# A nanobody against a Roadblock/LAMTOR2 domain, one replacement at a time

The starting design is a nanobody (VHH) modeled against a Roadblock/LAMTOR2 domain-containing protein from Methanobacteriaceae. The target sequence may represent just one domain of that protein.

Target: MDKKEINIYLKQLVEGTQSNINGILIIQKNGQIINSVLPDQIDAQKISLFGTILVGSGERACDELNKGKLKQVMVGGDFGKIIFISNGDDEFLGALVPFETNYDDVLIELEIIAALINTLN

Starting nanobody: QVQLVESGGALVQPGGSLRLSCAASGFTGNIKVARWYRQAPGKEREWVAGMSRLFDVTSYEDSVKGRFTISRDDARNTVYLQMNSLKPEDTAVYYCNVVYEGEYWGQGTQVTVSS

Folding the sequences together gives this model.
């Protein structure tokens, strides 16, 4: 599978009304953005920077506190949430969602995306 | 060859219960995500329930919360939908959807709730 098929899936997910996801990113742990579908006013590079810091800190915390491998990180503000999940050793996925969005729904969607990406390579 | 076989659909009275099963074969690993959808006559297919193996979470469409329970048996690669307190509006063909190394759909099983 190539980047075109992934991008079509991500656009359908963000632009559709079923998922309530405002943005999705696929990021390598070195900070390189592989794919993103975001609102125009959102700077993908800032999300990659924050994601790398948060995921890296989460990985260290899980290791230091004997919690195993990092699965997810969530940062919640008054007006929305940012959720990251690990995808293997080299990647993580991020989602931007409204405040009211059900967290478990987003985790399920992100796992689907991760599984589909992994079958493409 | 990967195959999904749904079973358990039946005719029941309002207030009754059914357990749907979705047996997956041809997989060499565990199901990652499982979902149930339903389609009533003349309507679009709608999501009912989903679950994630990795995160060990479940989620439900509002109208079925508290009545339906999705579950899995990893040893048998089988997904279940326990449906309690059934209502006439639950009448539909129910479809299993699983994500593994790809996305797969079953052929559906008919549930009819009739007074």
């Amino acid at each position: 599978m190539d980047k075109k098929e992934i991008n079509i899936y991500l656009k359908q997910l963000v632009e559709g009304t079923q998922s309530n996801i405002n943005g999705i990113l696929i990021i390598q742990k070195n900070g390189q953005i592989i794919n993103s579908v975001l609102p125009d006013q959102i700077d993908a590079q800032k999300i990659s920077l924050f994601g790398t810091i948060l995921v890296g800190s989460g990985e260290r915390a899980c290791d230091e506190l004997n919690k195993g491998k990092l699965k997810q990180v969530m940062v919640g503000g008054d007006f929305g949430k940012i959720i990251f999940i690990s995808n293997g050793d080299d990647e993580f996925l991020g989602a931007l969602v409204p405040f009211e969005t059900n967290y478990d729904d987003v985790l399920i969607e992100l796992e689907i995306i991760a599984a589909l990406i992994n079958t493409l390579n | 060859q990967v195959q999904l076989v749904e079973s358990g659909g039946a005719l029941v009275q309002p207030g009754g219960s059914l357990r749907l099963s979705c047996a997956a074969s041809g997989f060499t690993g565990n199901i990652k995500v499982a979902r149930w959808y339903r389609q009533a006559p003349g309507k679009e297919r709608e999501w009912v329930a989903g679950m994630s193996r990795l995160f060990d979470v479940t989620s439900y469409e509002d109208s079925v919360k508290g009545r339906f329970t999705i579950s899995r048996d990893d040893a048998r690669n089988t997904v279940y939908l326990q449906m309690n307190s059934l209502k006439p509006e639950d009448t539909a063909v129910y479809y299993c959807n699983v994500v593994y190394e790809g996305e797969y759909w079953g052929q559906g099983t008919q549930v009819t709730v009739s007074s």

Residues are numbered sequentially along each chain, not by an antibody scheme. Every structure and every effect described here comes from computational prediction, and none is measured.

The nanobody sits mainly against a helical stretch of the target. From CDR1, Val33 touches target Glu111 and Ile112, while Arg35 rests against Ile112, as does Val99 of CDR3. In CDR2, Ser52 hydrogen-bonds to target Glu111, and Leu54 meets Lys71 and Glu111 through both packing and backbone hydrogen bonds. The binder's Phe55 lies among target Lys71, Gln72, Ile85, Leu107 and Glu111. Further along that loop, Val57 contacts target Asp104 and Ile108, and Ser59 hydrogen-bonds to Asp105.

Each mutant is made from the best design so far, called the template, and is compared with it.

## 1. S52A

Under S52A, predicted binding to the target is much worse, and the starting design remains the template. The binder's Ser52 hydrogen-bonds to Glu111 on the target helix. Alanine is similarly small but has no hydroxyl to offer a carboxylate, and the mutant cannot be placed reliably on the target. Since little else changes chemically, the missing hydrogen bond is the likely cause.

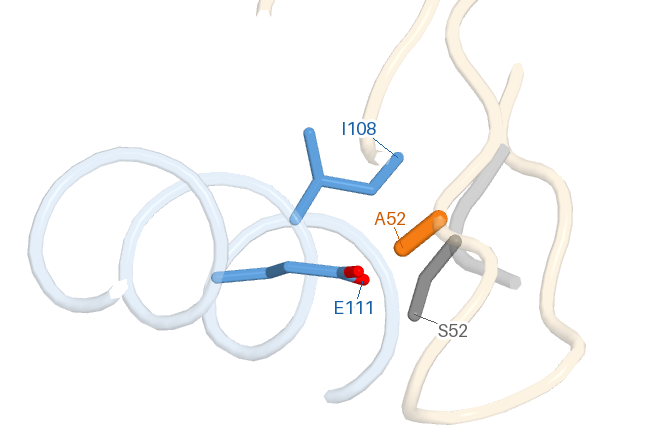
S52A, with the old side chain in gray, the new one in orange, and target Ile108 and Glu111 in blue. Here and below, any dashes link polar atoms that lie close in one sampled model; only those that persist from model to model count as bonds in the text.

## 2. V33I

Modeling suggests that V33I greatly loosens binding relative to the template, so it is dropped. Val33 of CDR1 lies against target Glu111 and Ile112. Isoleucine keeps the branched, hydrophobic character and adds only a methylene group, yet no convincing complex emerges. One reasonable inference is that valine already fills the space against the helix.

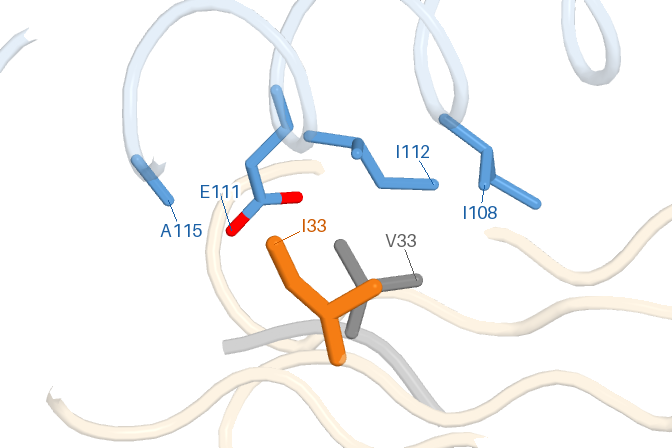
V33I beside target Ile108, Glu111, Ile112 and Ala115.

## 3. V99P

Once V99P is introduced, the nanobody is predicted to bind more tightly, and this mutant becomes the template. Val99 of CDR3 touches target Ile112. Proline keeps that contact and also reaches Leu116, one turn further along the helix. Its compact, nonpolar ring suits these aliphatic side chains, and its restricted backbone may help hold the loop in a useful shape.

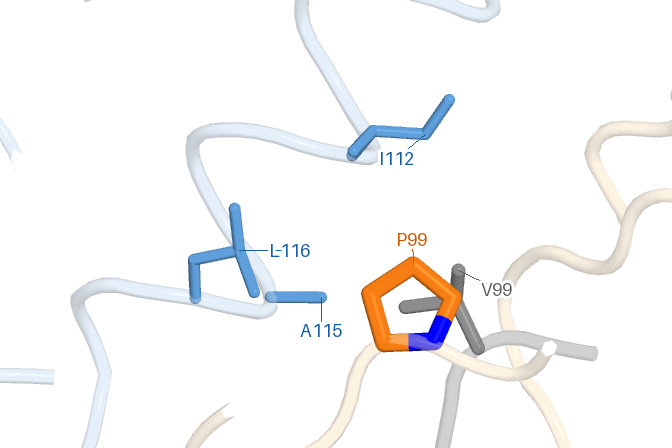
V99P with target Ile112, Ala115 and Leu116.

## 4. E101L

With E101L, computed binding is essentially unaffected, and the template keeps glutamate. Glu101 of CDR3 leans on target Thr119, whereas leucine finds no lasting partner.

Elsewhere in the binder, Arg35 trades its contact with target Ile112 for a salt bridge to Glu109, and Pro99 loses Leu116. Target Glu111 gains a backbone hydrogen bond from Leu54 and a contact with Phe55. These gains and losses may roughly cancel.

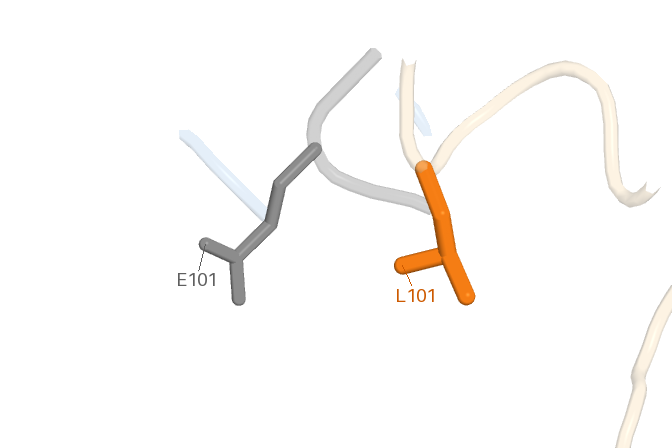
E101L, with the old binder overlaid on the new pose and no target residue near enough to draw.

## 5. S52M

The prediction for S52M is far looser binding than the template's, so serine stays. In this template, Ser52 touches target Ile108 as well as hydrogen-bonding to Glu111. Methionine cannot donate that bond and needs much more room, and the mutant has no dependable placement. Crowding may contribute, although the alanine result suggests that losing the hydroxyl is damaging enough.

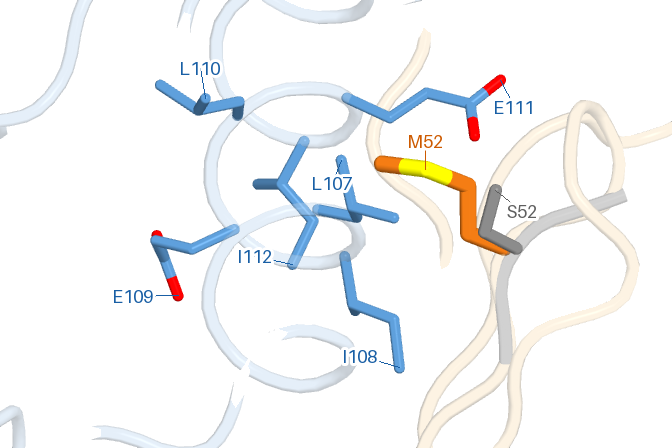
S52M overlaid on the earlier design's pose, with target residues Leu107 through Ile112.

## 6. F55L

With F55L in place, the nanobody is expected to bind much more loosely, and the replacement is discarded. Phe55 of CDR2 spans target Lys71, the strand residues Gln72 and Ile85, and helical Leu107. The leucine mutant yields no trustworthy binding geometry. Leucine is also hydrophobic, so this patch probably calls for the breadth and flat shape of the aromatic ring.

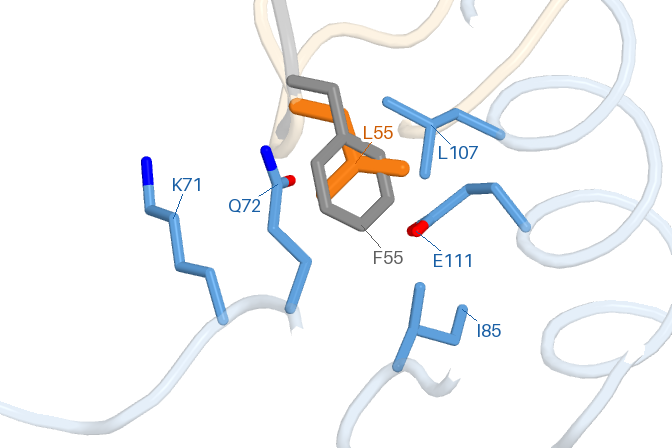
F55L among target Lys71, Gln72, Ile85, Leu107 and Glu111.

## 7. E101F

Under E101F, modeled binding is far worse, and the template is unchanged. The binder's Glu101 contacts target Thr119, but with phenylalanine the whole arrangement of the complex becomes uncertain. Loss of the charge or of that contact is an unlikely explanation, because leucine gives up both at no clear cost. The bulky, rigid ring may be hard to accommodate, though there are no reliable new contacts to confirm this.

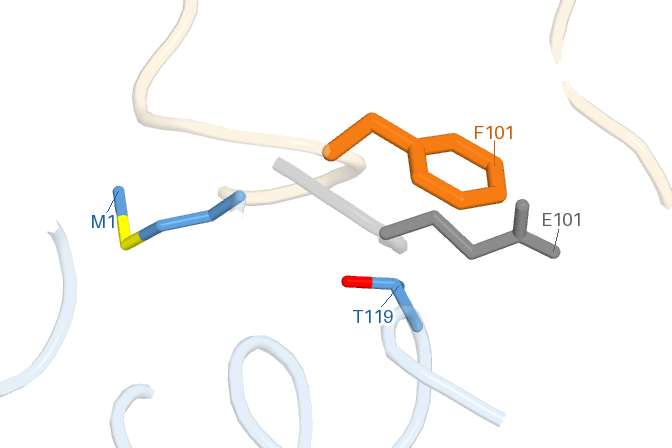
E101F near target Met1 and Thr119.

## 8. S52Y

Modeling indicates that S52Y sharply weakens binding, so it is not carried forward. The template's Ser52 fits against target Ile108 and bonds to Glu111, while the tyrosine mutant finds no well-defined seat. Tyrosine does have a hydroxyl, but carries it at the far end of a large ring. Taken with alanine and methionine, this suggests that the site needs a hydrogen-bond donor close to the backbone.

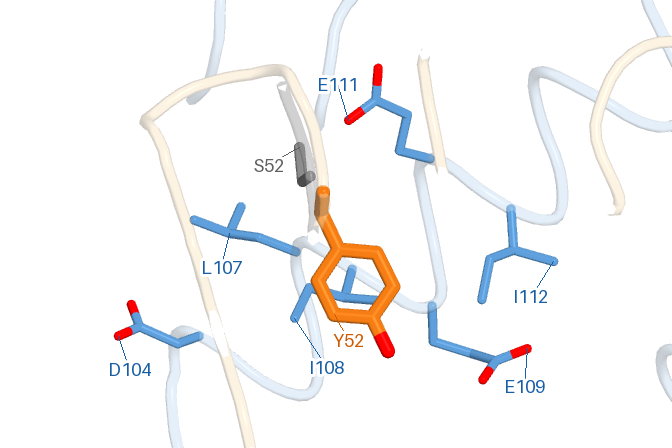
S52Y overlaid on the earlier design's pose, with target residues including Asp104, Ile108 and Glu111.

## 9. G102K

Once G102K is made, the nanobody is predicted to hold the target more tightly, and the new template carries V99P+G102K. Gly102 of CDR3 only grazes target Met1 and Leu116. Lysine likewise just brushes Leu116, and the binder's Glu101 loses its contact with Thr119. The contacts do not explain the gain. Reduced loop flexibility or attraction to the net negative target are possibilities only.

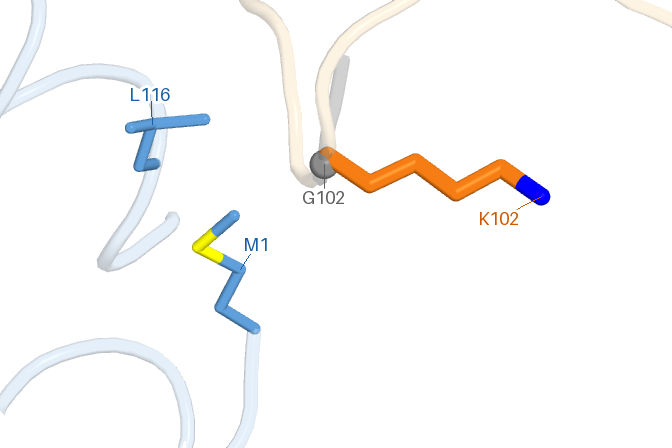
G102K with target Met1 and Leu116.

## 10. L54R

Under L54R, predicted binding is better, and the template becomes L54R+V99P+G102K. Leu54 of CDR2 rests against target Lys71 and makes a backbone hydrogen bond to it. Arginine preserves both interactions, lies along target Glu111 and forms a salt bridge with it, and hydrogen-bonds to the side chain and backbone of target Ser86. The binder's Ser52 and Phe55 also gain packing against Glu111.

Arginine appears to suit this site because its long stem can pack much as leucine does, while its charged tip serves polar groups on both the strand and the helix.

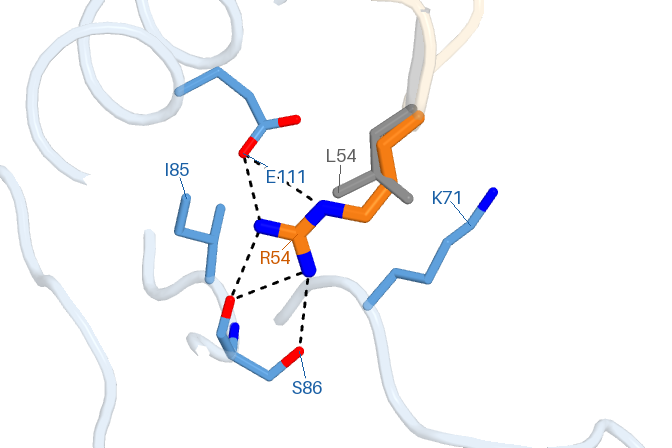
L54R among target Lys71, Ile85, Ser86 and Glu111.

## 11. R35W

The modeled complex suggests that R35W loosens binding greatly, so arginine is retained. Arg35 of CDR1 touches target Ile112, and tryptophan reaches both Ile112 and Leu116. The binder's Ser59 gains packing against Asp105 and Ile108.

However, Val33 loses its contacts with target Glu111 and Ile112, and Pro99 exchanges Ile112 for Ala115. The large indole seems to make its own contacts by displacing its neighbors, which shows why a replacement must be judged across the whole interface.

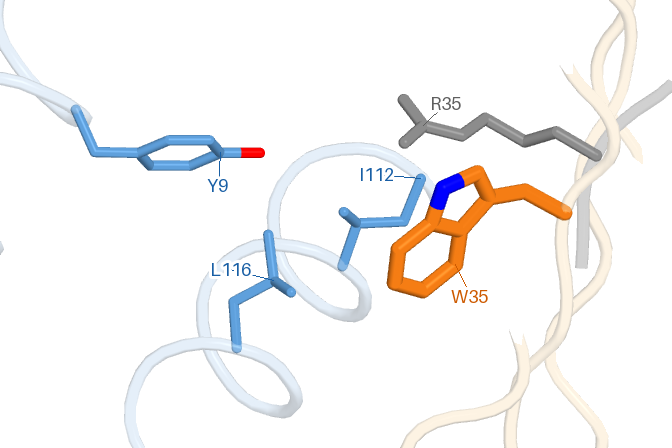
R35W with target Tyr9, Ile112 and Leu116.

## 12. P99M

Carrying P99M, the nanobody is expected to bind far more loosely, and proline stays. Methionine keeps proline's contacts with target Ile112 and Leu116 and adds Ala115. Over in CDR2, Ser59 gains packing against target Asp105 and Ser52 shifts its packing from Glu111 to Ile108, while Arg54 loses its salt bridge to Glu111 and its packing against Lys71. The longer side chain, or the freer backbone, may shift the binder enough to disturb that loop.

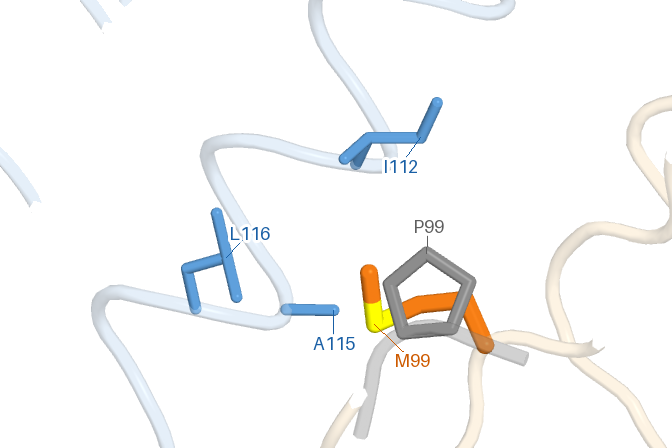
P99M beside target Ile112, Ala115 and Leu116.

## 13. V33L

Under V33L, computed binding is much worse, and the template keeps valine. Leucine touches the same target residues, Glu111 and Ile112, but CDR2 again changes. Although Ser59 gains packing against target Asp105, Ser52 loses its packing against Glu111, and Arg54 gives up its salt bridge and its packing against Lys71. Isoleucine and leucine both fare badly here, which supports a tight size limit at position 33.

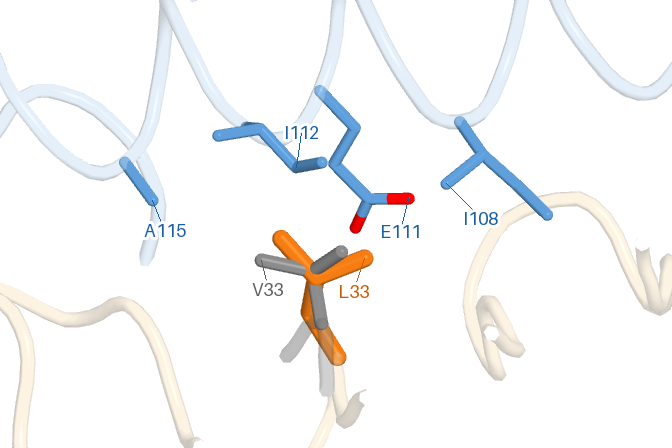
V33L with target Ile108, Glu111, Ile112 and Ala115.

## 14. Y100S

The modeled complex suggests that Y100S leaves binding about the same, so the template stands. Tyr100 of CDR3 lies against Asn121, the target's last residue. Serine loses that contact, while its backbone hydrogen-bonds to the backbone of target Leu116. Either the new bond compensates or the ring contributes little to begin with.

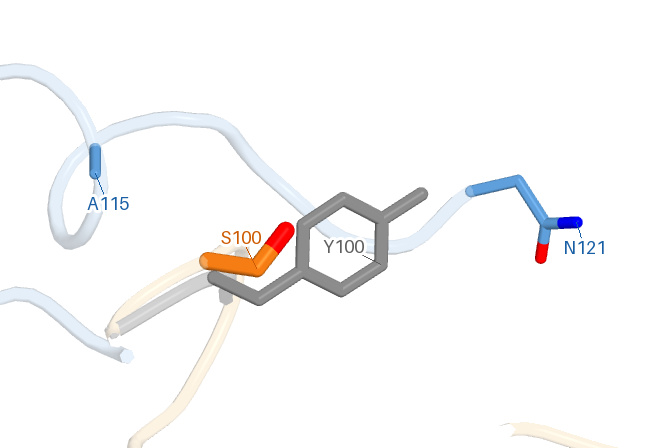
Y100S near target Ala115 and Asn121.

## 15. M51L

Once M51L is introduced, the nanobody is predicted to bind much as before, and methionine is kept. Both side chains at this CDR2 position make only glancing contact with target Ile108. Exchanging one hydrophobic residue for another probably matters little when so little of it meets the target, even directly beside the sensitive Ser52.

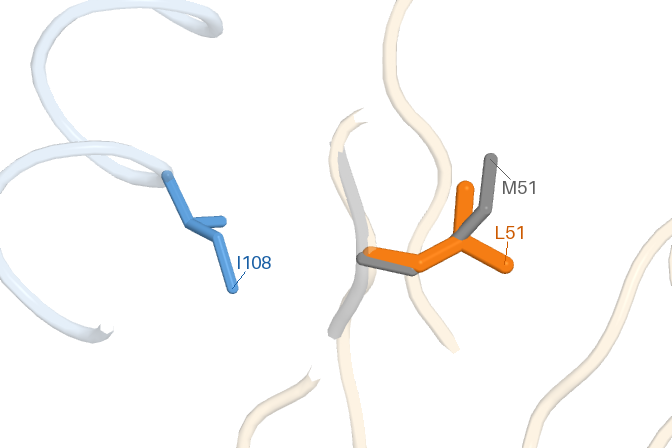
M51L beside target Ile108.

## 16. T28I

With T28I, expected binding is practically unchanged, and the replacement is not taken up. Thr28 of CDR1 touches target Asn121, while isoleucine makes no persistent contact. Chain ends are often mobile, which may be why this contact can go without an evident penalty.

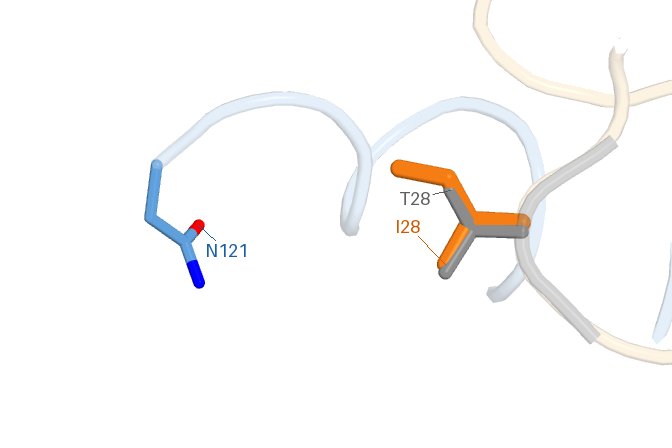
T28I with target Asn121.

## 17. K32Q

Modeling suggests that K32Q does not appreciably change binding, so lysine remains. Lys32 of CDR1 only skims target Asn121. Glutamine has no stable partner on the target, and the binder's Ser52 picks up a contact with Ile108. The positive charge at this edge of the interface appears to add little.

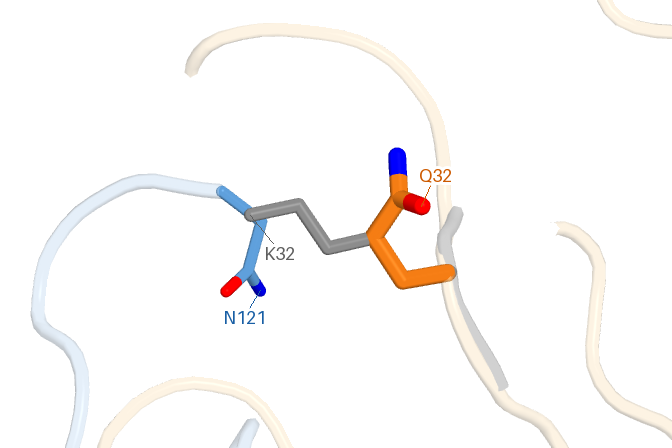
K32Q near target Asn121.

## The final design and what the target wants

The best design overall is L54R+V99P+G102K. It is predicted to bind far better than the starting nanobody, and its interface is modeled with confidence.

Final nanobody: QVQLVESGGALVQPGGSLRLSCAASGFTGNIKVARWYRQAPGKEREWVAGMSRRFDVTSYEDSVKGRFTISRDDARNTVYLQMNSLKPEDTAVYYCNVPYEKEYWGQGTQVTVSS

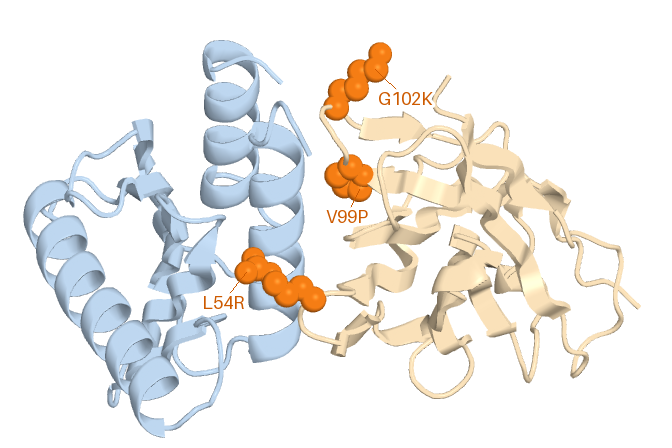
The whole final complex, with the target in pale blue, the binder in pale orange, and the side chains changed by L54R+V99P+G102K as orange spheres.

The predictions favor a binder whose CDR2 is organized around target Glu111. That means a small hydrogen-bond donor, serine, at position 52, and arginine at 54 to link target Glu111 with Ser86. Position 55 favors an aromatic phenylalanine over leucine to cover the patch around target Ile85 and Leu107. The binder's Val57 and Ser59 extend the interface along the helix, though their preferences are untested.

Around target Ile112 and Leu116, the predictions favor compact nonpolar residues, valine at 33 and proline at 99, with flexible arginine preferred to tryptophan at 35. Lysine is favored over glycine at 102 for reasons the contacts leave open. Binder positions 28, 32, 51 and 100 each tolerate the one replacement tried, and 101 accepts leucine.

The changes to avoid are removing or relocating the hydroxyl at 52, giving up the ring at 55, placing phenylalanine at 101, and adding bulk at 33, 35 or 99. At those last three positions, a larger side chain can keep or even extend its own contacts while predicted binding falls sharply.